The target is complement C1q-like protein 3 from Euacanthomorphacea.

Target sequence: MFCFLSSEKPKVAFYAGLTNAGQLGPYNTDITLNYSKVFTNIGNAYNPSTGFFTAPVKGVYNLQFTVFGYYASNSGVYVYKNNQKIMLNWERNSNDLVPEYFTNSLVLELTAGDVIYLVLPSGNSIFDDVNNYSTFSGSLLFTL

Starting minibinder: GYRMLYKDEYEYDLEVEVNGVWYRVLAFQSKEDPDDIYVQVFIPEDAEDLTDEVLEKIKEIVIKIVLQ

Co-folded model of the target and the binder:
Amino acid sequence: MFCFLSSEKPKVAFYAGLTNAGQLGPYNTDITLNYSKVFTNIGNAYNPSTGFFTAPVKGVYNLQFTVFGYYASNSGVYVYKNNQKIMLNWERNSNDLVPEYFTNSLVLELTAGDVIYLVLPSGNSIFDDVNNYSTFSGSLLFTL
Amino acid sequence: GYRMLYKDEYEYDLEVEVNGVWYRVLAFQSKEDPDDIYVQVFIPEDAEDLTDEVLEKIKEIVIKIVLQ
Repeated sequence: MFCFLSSEKPKVAFYAGLTNAGQLGPYNTDITLNYSKVFTNIGNAYNPSTGFFTAPVKGVYNLQFTVFGYYASNSGVYVYKNNQKIMLNWERNSNDLVPEYFTNSLVLELTAGDVIYLVLPSGNSIFDDVNNYSTFSGSLLFTL
Repeated sequence: GYRMLYKDEYEYDLEVEVNGVWYRVLAFQSKEDPDDIYVQVFIPEDAEDLTDEVLEKIKEIVIKIVLQ
């Protein structure tokens, strides 16, 4: 048995932008999104080389992402936990002349080693530049 | 099949059933352009082998409900 009287709580938070290069996609296959512009990575749980957030401890986490679609009628992402899709987001737009933008979040109970990442589905596109329109972020709310 | 859990003029909260699995769906219709919708689908942990065909069927059902 253990007792916590004055131990520090784990600090886990990240915030990253997708790219400065403009549009990604459409591709003929699903592509894992590597959010390479890292602004915050306390606890080093986000890996910009893979695009993976890995929960370092059992706890409740908030994950948030913003998708900006500039040139395509369909802008969507899959949210994966480990090897399973847990959420699908898409936007249907009848007019390619209007940029599209959505933000969504998840509050998840995760165990140590669980991986969360975003995938651009085949045939979809996403846009980002120096203004950080497309982002991925998250934090540990509390341990369990 | 589907079950409507909540609806107002621009927001839909429903469950959609495909192959015996129920998916929670939130759909939001643009006030300024009613043909534009944004959709979130929550995939239950017990759903196995999600295919593109199942995902497209969910989309088709949601579009029919929201866009008539």

All structures and binding outcomes here are computed predictions, not measurements.

What does p.Gln40Phe do in the binder's fourth strand? The modelled interface deteriorates. Gln40 rests against the target's Met87 and Asn104 and hydrogen-bonds to the latter, whereas the Phe design cannot be placed reliably. A rigid aromatic ring may fit poorly here, but without a dependable structure that is a guess.

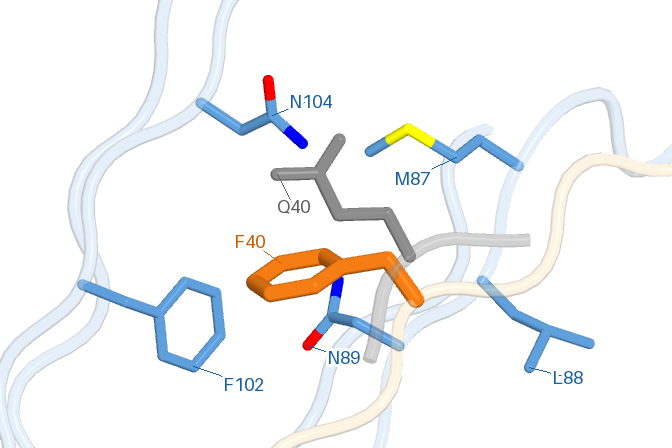
Close-up of p.Gln40Phe with the target's Met87 and Asn104, showing the old side chain in gray, the new one in orange and target residues in blue. Dashes in these pictures mark polar contacts in a single prediction; only those that persist from model to model count as bonds in the text.

How does a charge reversal in a binder loop, p.Asp33Lys, fare? Predicted binding is essentially unchanged. Asp33 only grazes the target's Ser94, while Lys33 forms a salt bridge with its Asp96. Such a peripheral pair may gain little over contact with water. The working design, meaning the best so far, remains the starting one.

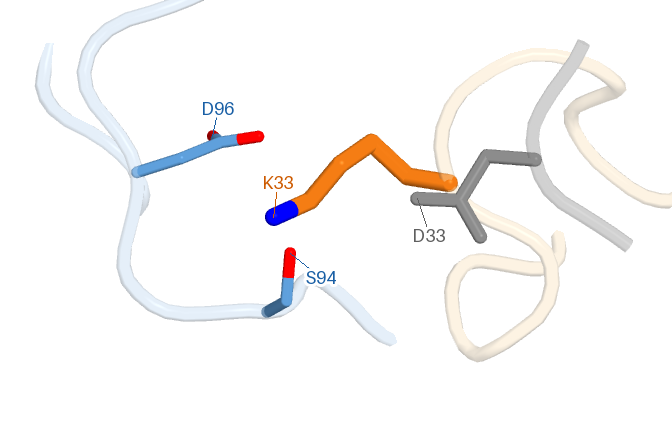
Close-up of p.Asp33Lys with the target's Ser94 and Asp96.

Does shortening the fourth-strand amide with p.Gln40Asn matter? The design performs about the same in silico and is not adopted. Its placement is uncertain, so whether Asn preserves Gln's contacts with the target's Met87 and Asn104 is unknown.

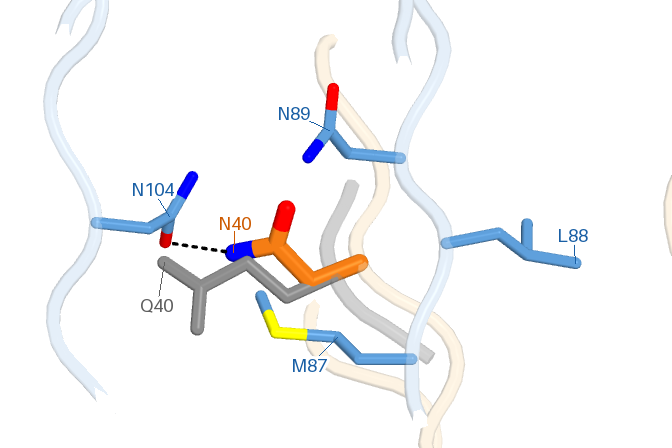
Close-up of p.Gln40Asn with the target's Met87 and Asn104.

What follows from p.Glu45Tyr, in the loop after that strand? This design is predicted to bind more weakly. Glu45 has no persistent contact with the target, and the Tyr design yields no trustworthy arrangement, so contacts cannot explain the loss.

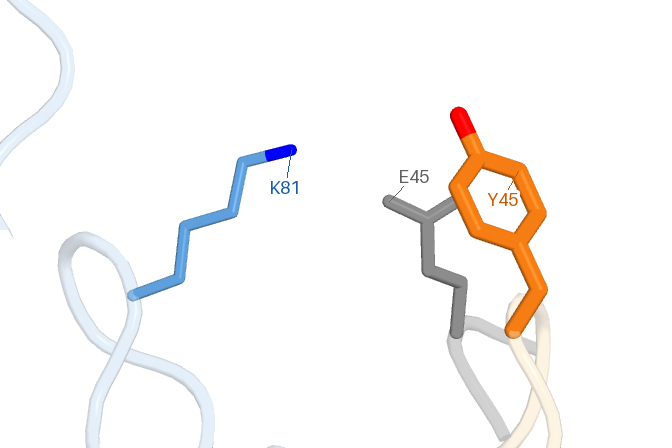
Close-up of p.Glu45Tyr with the target's Lys81.

And a shorter acid at the same position, p.Glu45Asp? The modelled interface holds about level, and the working design stays. Neither acid touches the target consistently, though the binder's Ile63 loses contact with the target's Arg92. Keeping a charged, water-friendly residue may be what suits this loop.

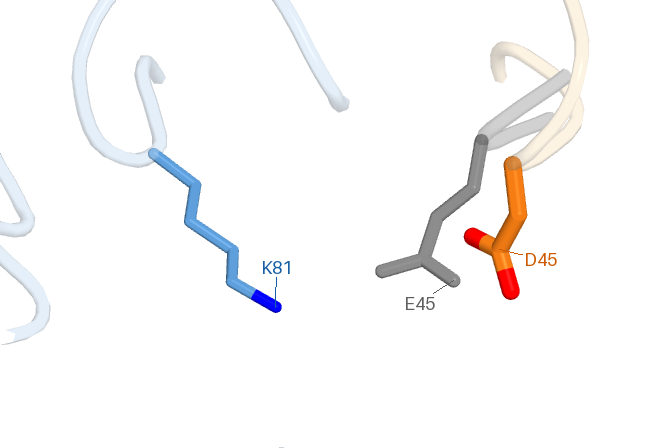
Close-up of p.Glu45Asp with the target's Lys81.

What is the effect of p.Leu55Met in the binder's first helix? It is predicted to boost binding, and this becomes the working design. Leu55 lies against the target's Tyr78, while Met55 reaches both Tyr78 and Leu88. The longer, flexible side chain probably fills this hydrophobic patch better.

Other contacts shift too. The binder's Glu45 and Leu50 gain backbone hydrogen bonds to the target's Gln84 and Lys85, respectively, while its Asp35 and Ile63 disengage from the target's Arg92 and its Tyr38 loses a hydrogen bond to the target's Asn104.

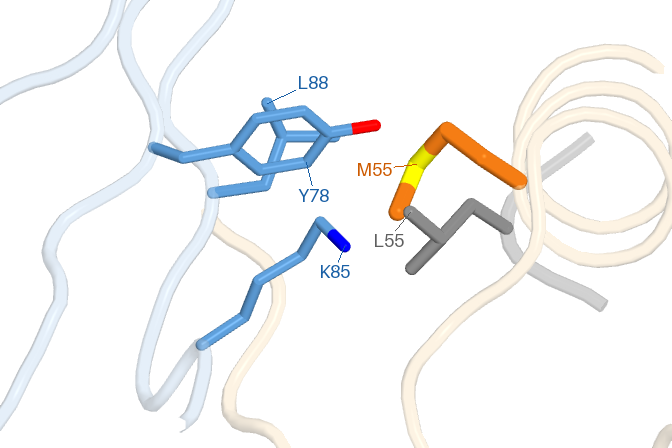
Close-up of p.Leu55Met with the target's Tyr78 and Leu88.

How does this working design respond to the loop mutation p.Glu45Leu? The modelled interface deteriorates sharply. Glu45 now makes a backbone hydrogen bond to the target's Gln84, but the Leu design has no reliable placement. As with Tyr, a more hydrophobic residue may be unsuitable here, although no contact demonstrates why.

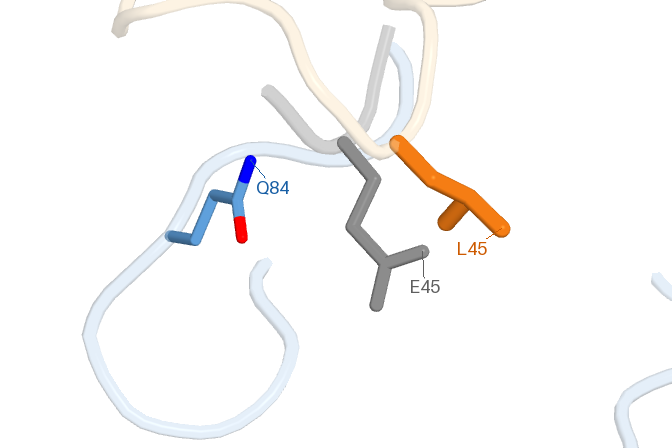
Close-up of p.Glu45Leu with the target's Gln84.

What happens with p.Asp36Arg, just before the fourth strand? The design is predicted to bind far more tightly and becomes the working design. Asp36 touches the target's Asn93 and hydrogen-bonds to Ser94, but also sits against the like-charged Glu100. Arg36 trades those contacts for packing and salt bridges with the target's Glu91 and Glu100. Turning repulsion into attraction is the likely benefit.

Elsewhere, the binder's Asp35 and Ile63 regain the target's Arg92, and its Ile43 reaches the target's Tyr78, although its Ile37 and Leu50 each give up an interaction.

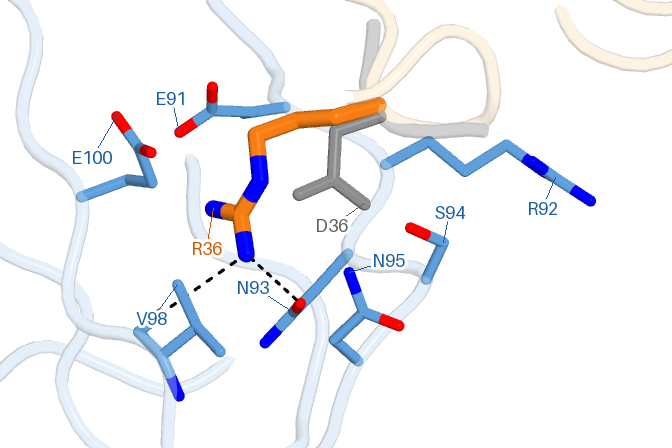
Close-up of p.Asp36Arg with the target's Glu91, Ser94 and Glu100.

Does one extra carbon in the fourth strand, p.Val39Leu, make a difference? The mutant outperforms the working design in silico and replaces it. Both Val and Leu pair backbone to backbone with the target's Trp90 and lie against its side chain, so the contact pattern does not explain the gain. Leu may simply cover the broad ring better. The binder's Ile37 also gains packing against the target's Arg92.

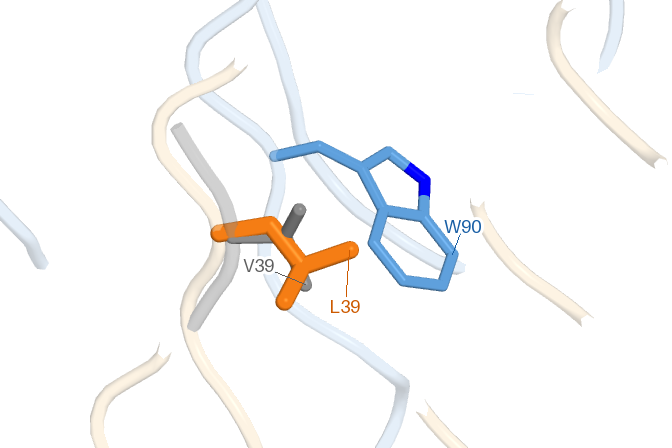
Close-up of p.Val39Leu with the target's Trp90.

What does p.Glu45Leu do in this new background? It is again predicted to diminish binding, though less severely. Glu45 now only brushes the target's Gln84, whereas Leu45 makes a backbone hydrogen bond to it. The contacts therefore offer no explanation, but the result fits a preference for an acid over a hydrophobic residue in this loop.

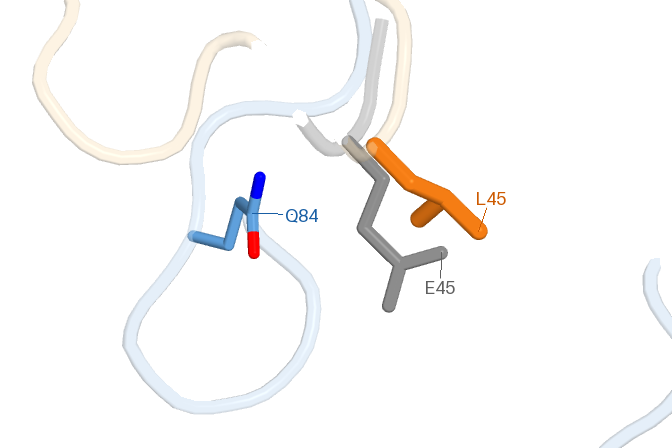
Close-up of p.Glu45Leu with the target's Gln84.

How does the fourth strand take a hydroxyl group, through p.Ile43Thr? The design underperforms by a wide margin in silico. Ile43 nestles among the target's Tyr78, Lys85, Ile86 and Met87. Thr43 keeps the backbone pairing with Ile86 and adds a hydrogen bond to the Lys85 backbone, but packs only against Ile86. Lost nonpolar contact probably outweighs the polar gains, which include a salt bridge from the binder's Asp49 to the target's Lys85.

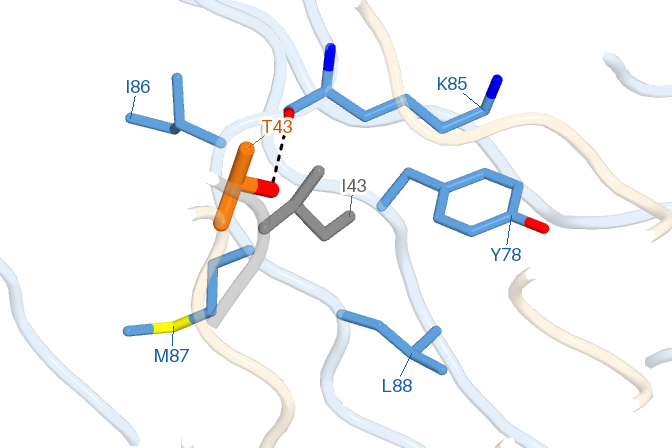
Close-up of p.Ile43Thr with the target's Tyr78, Lys85, Ile86 and Met87.

What about p.Ile37Gln, at the strand's other end? Much weaker binding is predicted. Both residues pair with the backbone of the target's Arg92, but Gln replaces Ile's packing against that arginine with a hydrogen bond. The binder's Asp35 also loses its backbone bond to the same residue. Arginine has a long nonpolar stem, and covering it appears more valuable here than offering a polar partner.

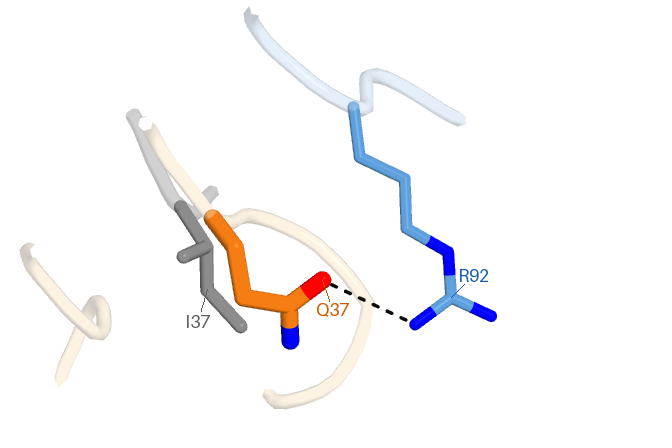
Close-up of p.Ile37Gln with the target's Arg92.

How does the smaller residue introduced by p.Ile43Ser compare with the working design? The modelled interface deteriorates greatly. Ser43 retains backbone pairing and contact with the target's Ile86, yet loses Ile's reach to Tyr78, Lys85 and Met87. Together with the Thr result, this suggests that strand pairing needs the support of a substantial hydrophobic side chain.

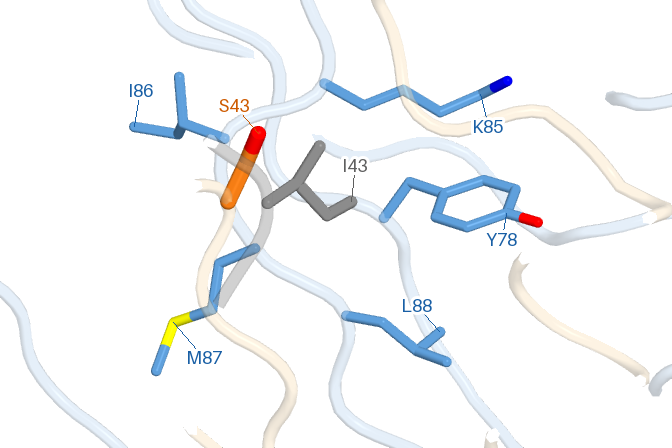
Close-up of p.Ile43Ser with the target's Tyr78, Lys85, Ile86 and Met87.

What comes of putting a flexible, nonpolar residue mid-strand with p.Gln40Met? Predicted binding hardly moves, so Gln stays. By this step, Gln40 rests only against the target's Met87, while Met40 makes glancing contact with its Leu88, Asn89 and Asn104. Since Asn and Met are both tolerated and Phe is not, shape may matter more than polarity here.

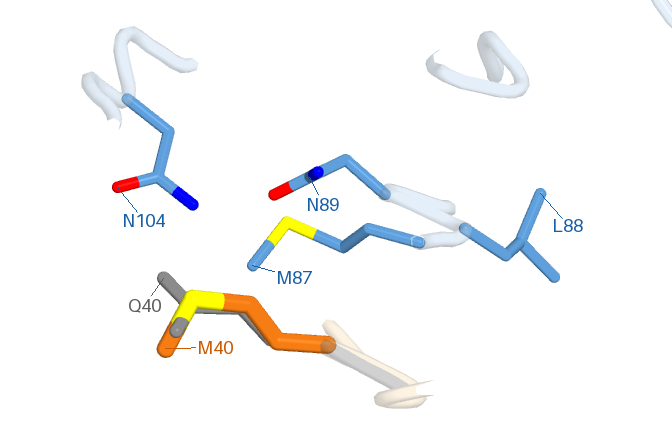
Close-up of p.Gln40Met with the target's Met87, Leu88, Asn89 and Asn104.

What is the result of trimming a helix side chain with p.Lys59Ala? The mutation is predicted to diminish binding substantially. Lys59 lies against the target's Trp90, and Ala59 still touches it, but a methyl group presumably covers much less of the ring than lysine's long chain. The effect seems to spread, as the binder's Ile37 and Ile43 lose their packing against the target's Arg92 and Tyr78, respectively.

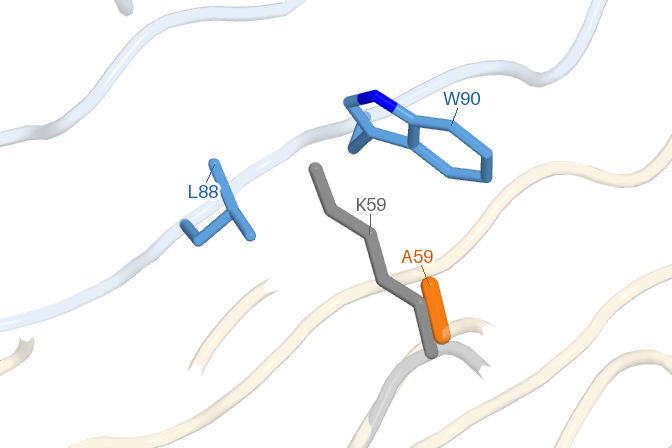
Close-up of p.Lys59Ala with the target's Leu88 and Trp90.

Does lengthening a loop acid through p.Asp33Glu change anything? In silico it is roughly a tie, and the working design stands. Asp33 now hydrogen-bonds to the target's Ser94 and lies near its Asp96. Glu33 instead bonds to the target's Asn95 and approaches its Glu100, apparently exchanging one polar partner and one repulsion for others. As with Lys, the position seems permissive.

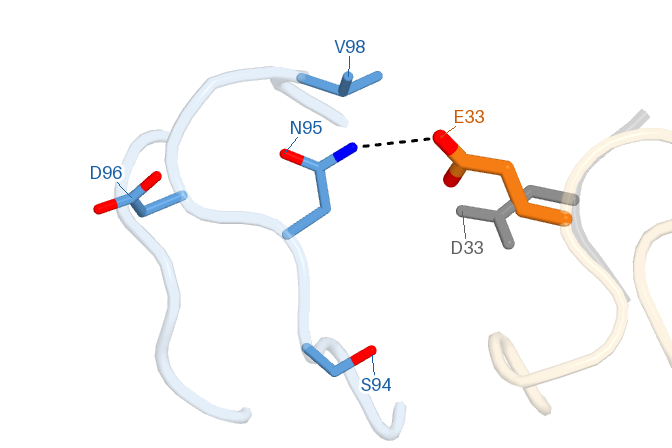
Close-up of p.Asp33Glu with the target's Ser94, Asn95 and Asp96.

The best design overall carries p.Leu55Met, p.Asp36Arg and p.Val39Leu. It has a confidently modelled interface and is predicted to bind far more tightly than the starting minibinder.

Final sequence: GYRMLYKDEYEYDLEVEVNGVWYRVLAFQSKEDPDRIYLQVFIPEDAEDLTDEVMEKIKEIVIKIVLQ

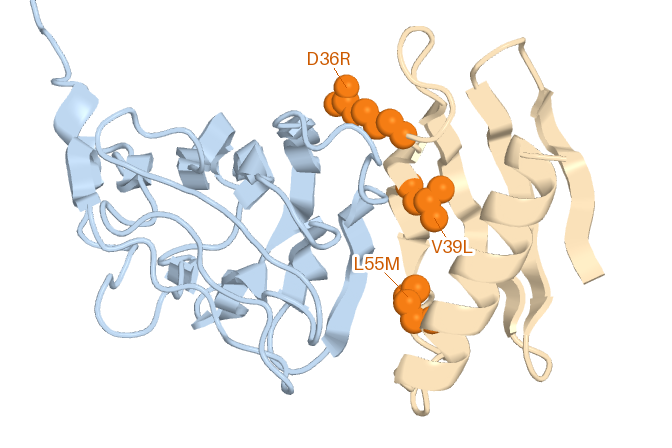
The whole final complex, with the target pale blue, the binder pale orange and the side chains that differ from the start as orange spheres.

For this target, the predictions favor a binder strand whose residues 37, 39, 41 and 43 pair backbone to backbone with the target's Arg92, Trp90, Leu88 and Ile86, respectively. These positions carry hydrophobic side chains, with Ile preferred at 37 and 43 and Leu over Val at 39. The binder's Tyr38 and Phe42, never varied, add contacts with the target's Asn89, Phe102 and Met87.

From the binder's helix, the predictions favor long side chains: Met55 against the target's Tyr78 and Leu88, and Lys59 across its Trp90. Positive charge is favored at binder position 36, where Arg meets the target's Glu91 and Glu100, while position 33 tolerates either charge. The changes to avoid in the binder are polar replacements at 37 or 43, truncation at 59, Phe at 40, and Leu or Tyr in place of the acid at 45. In these models, a new hydrogen bond does not make up for lost hydrophobic packing.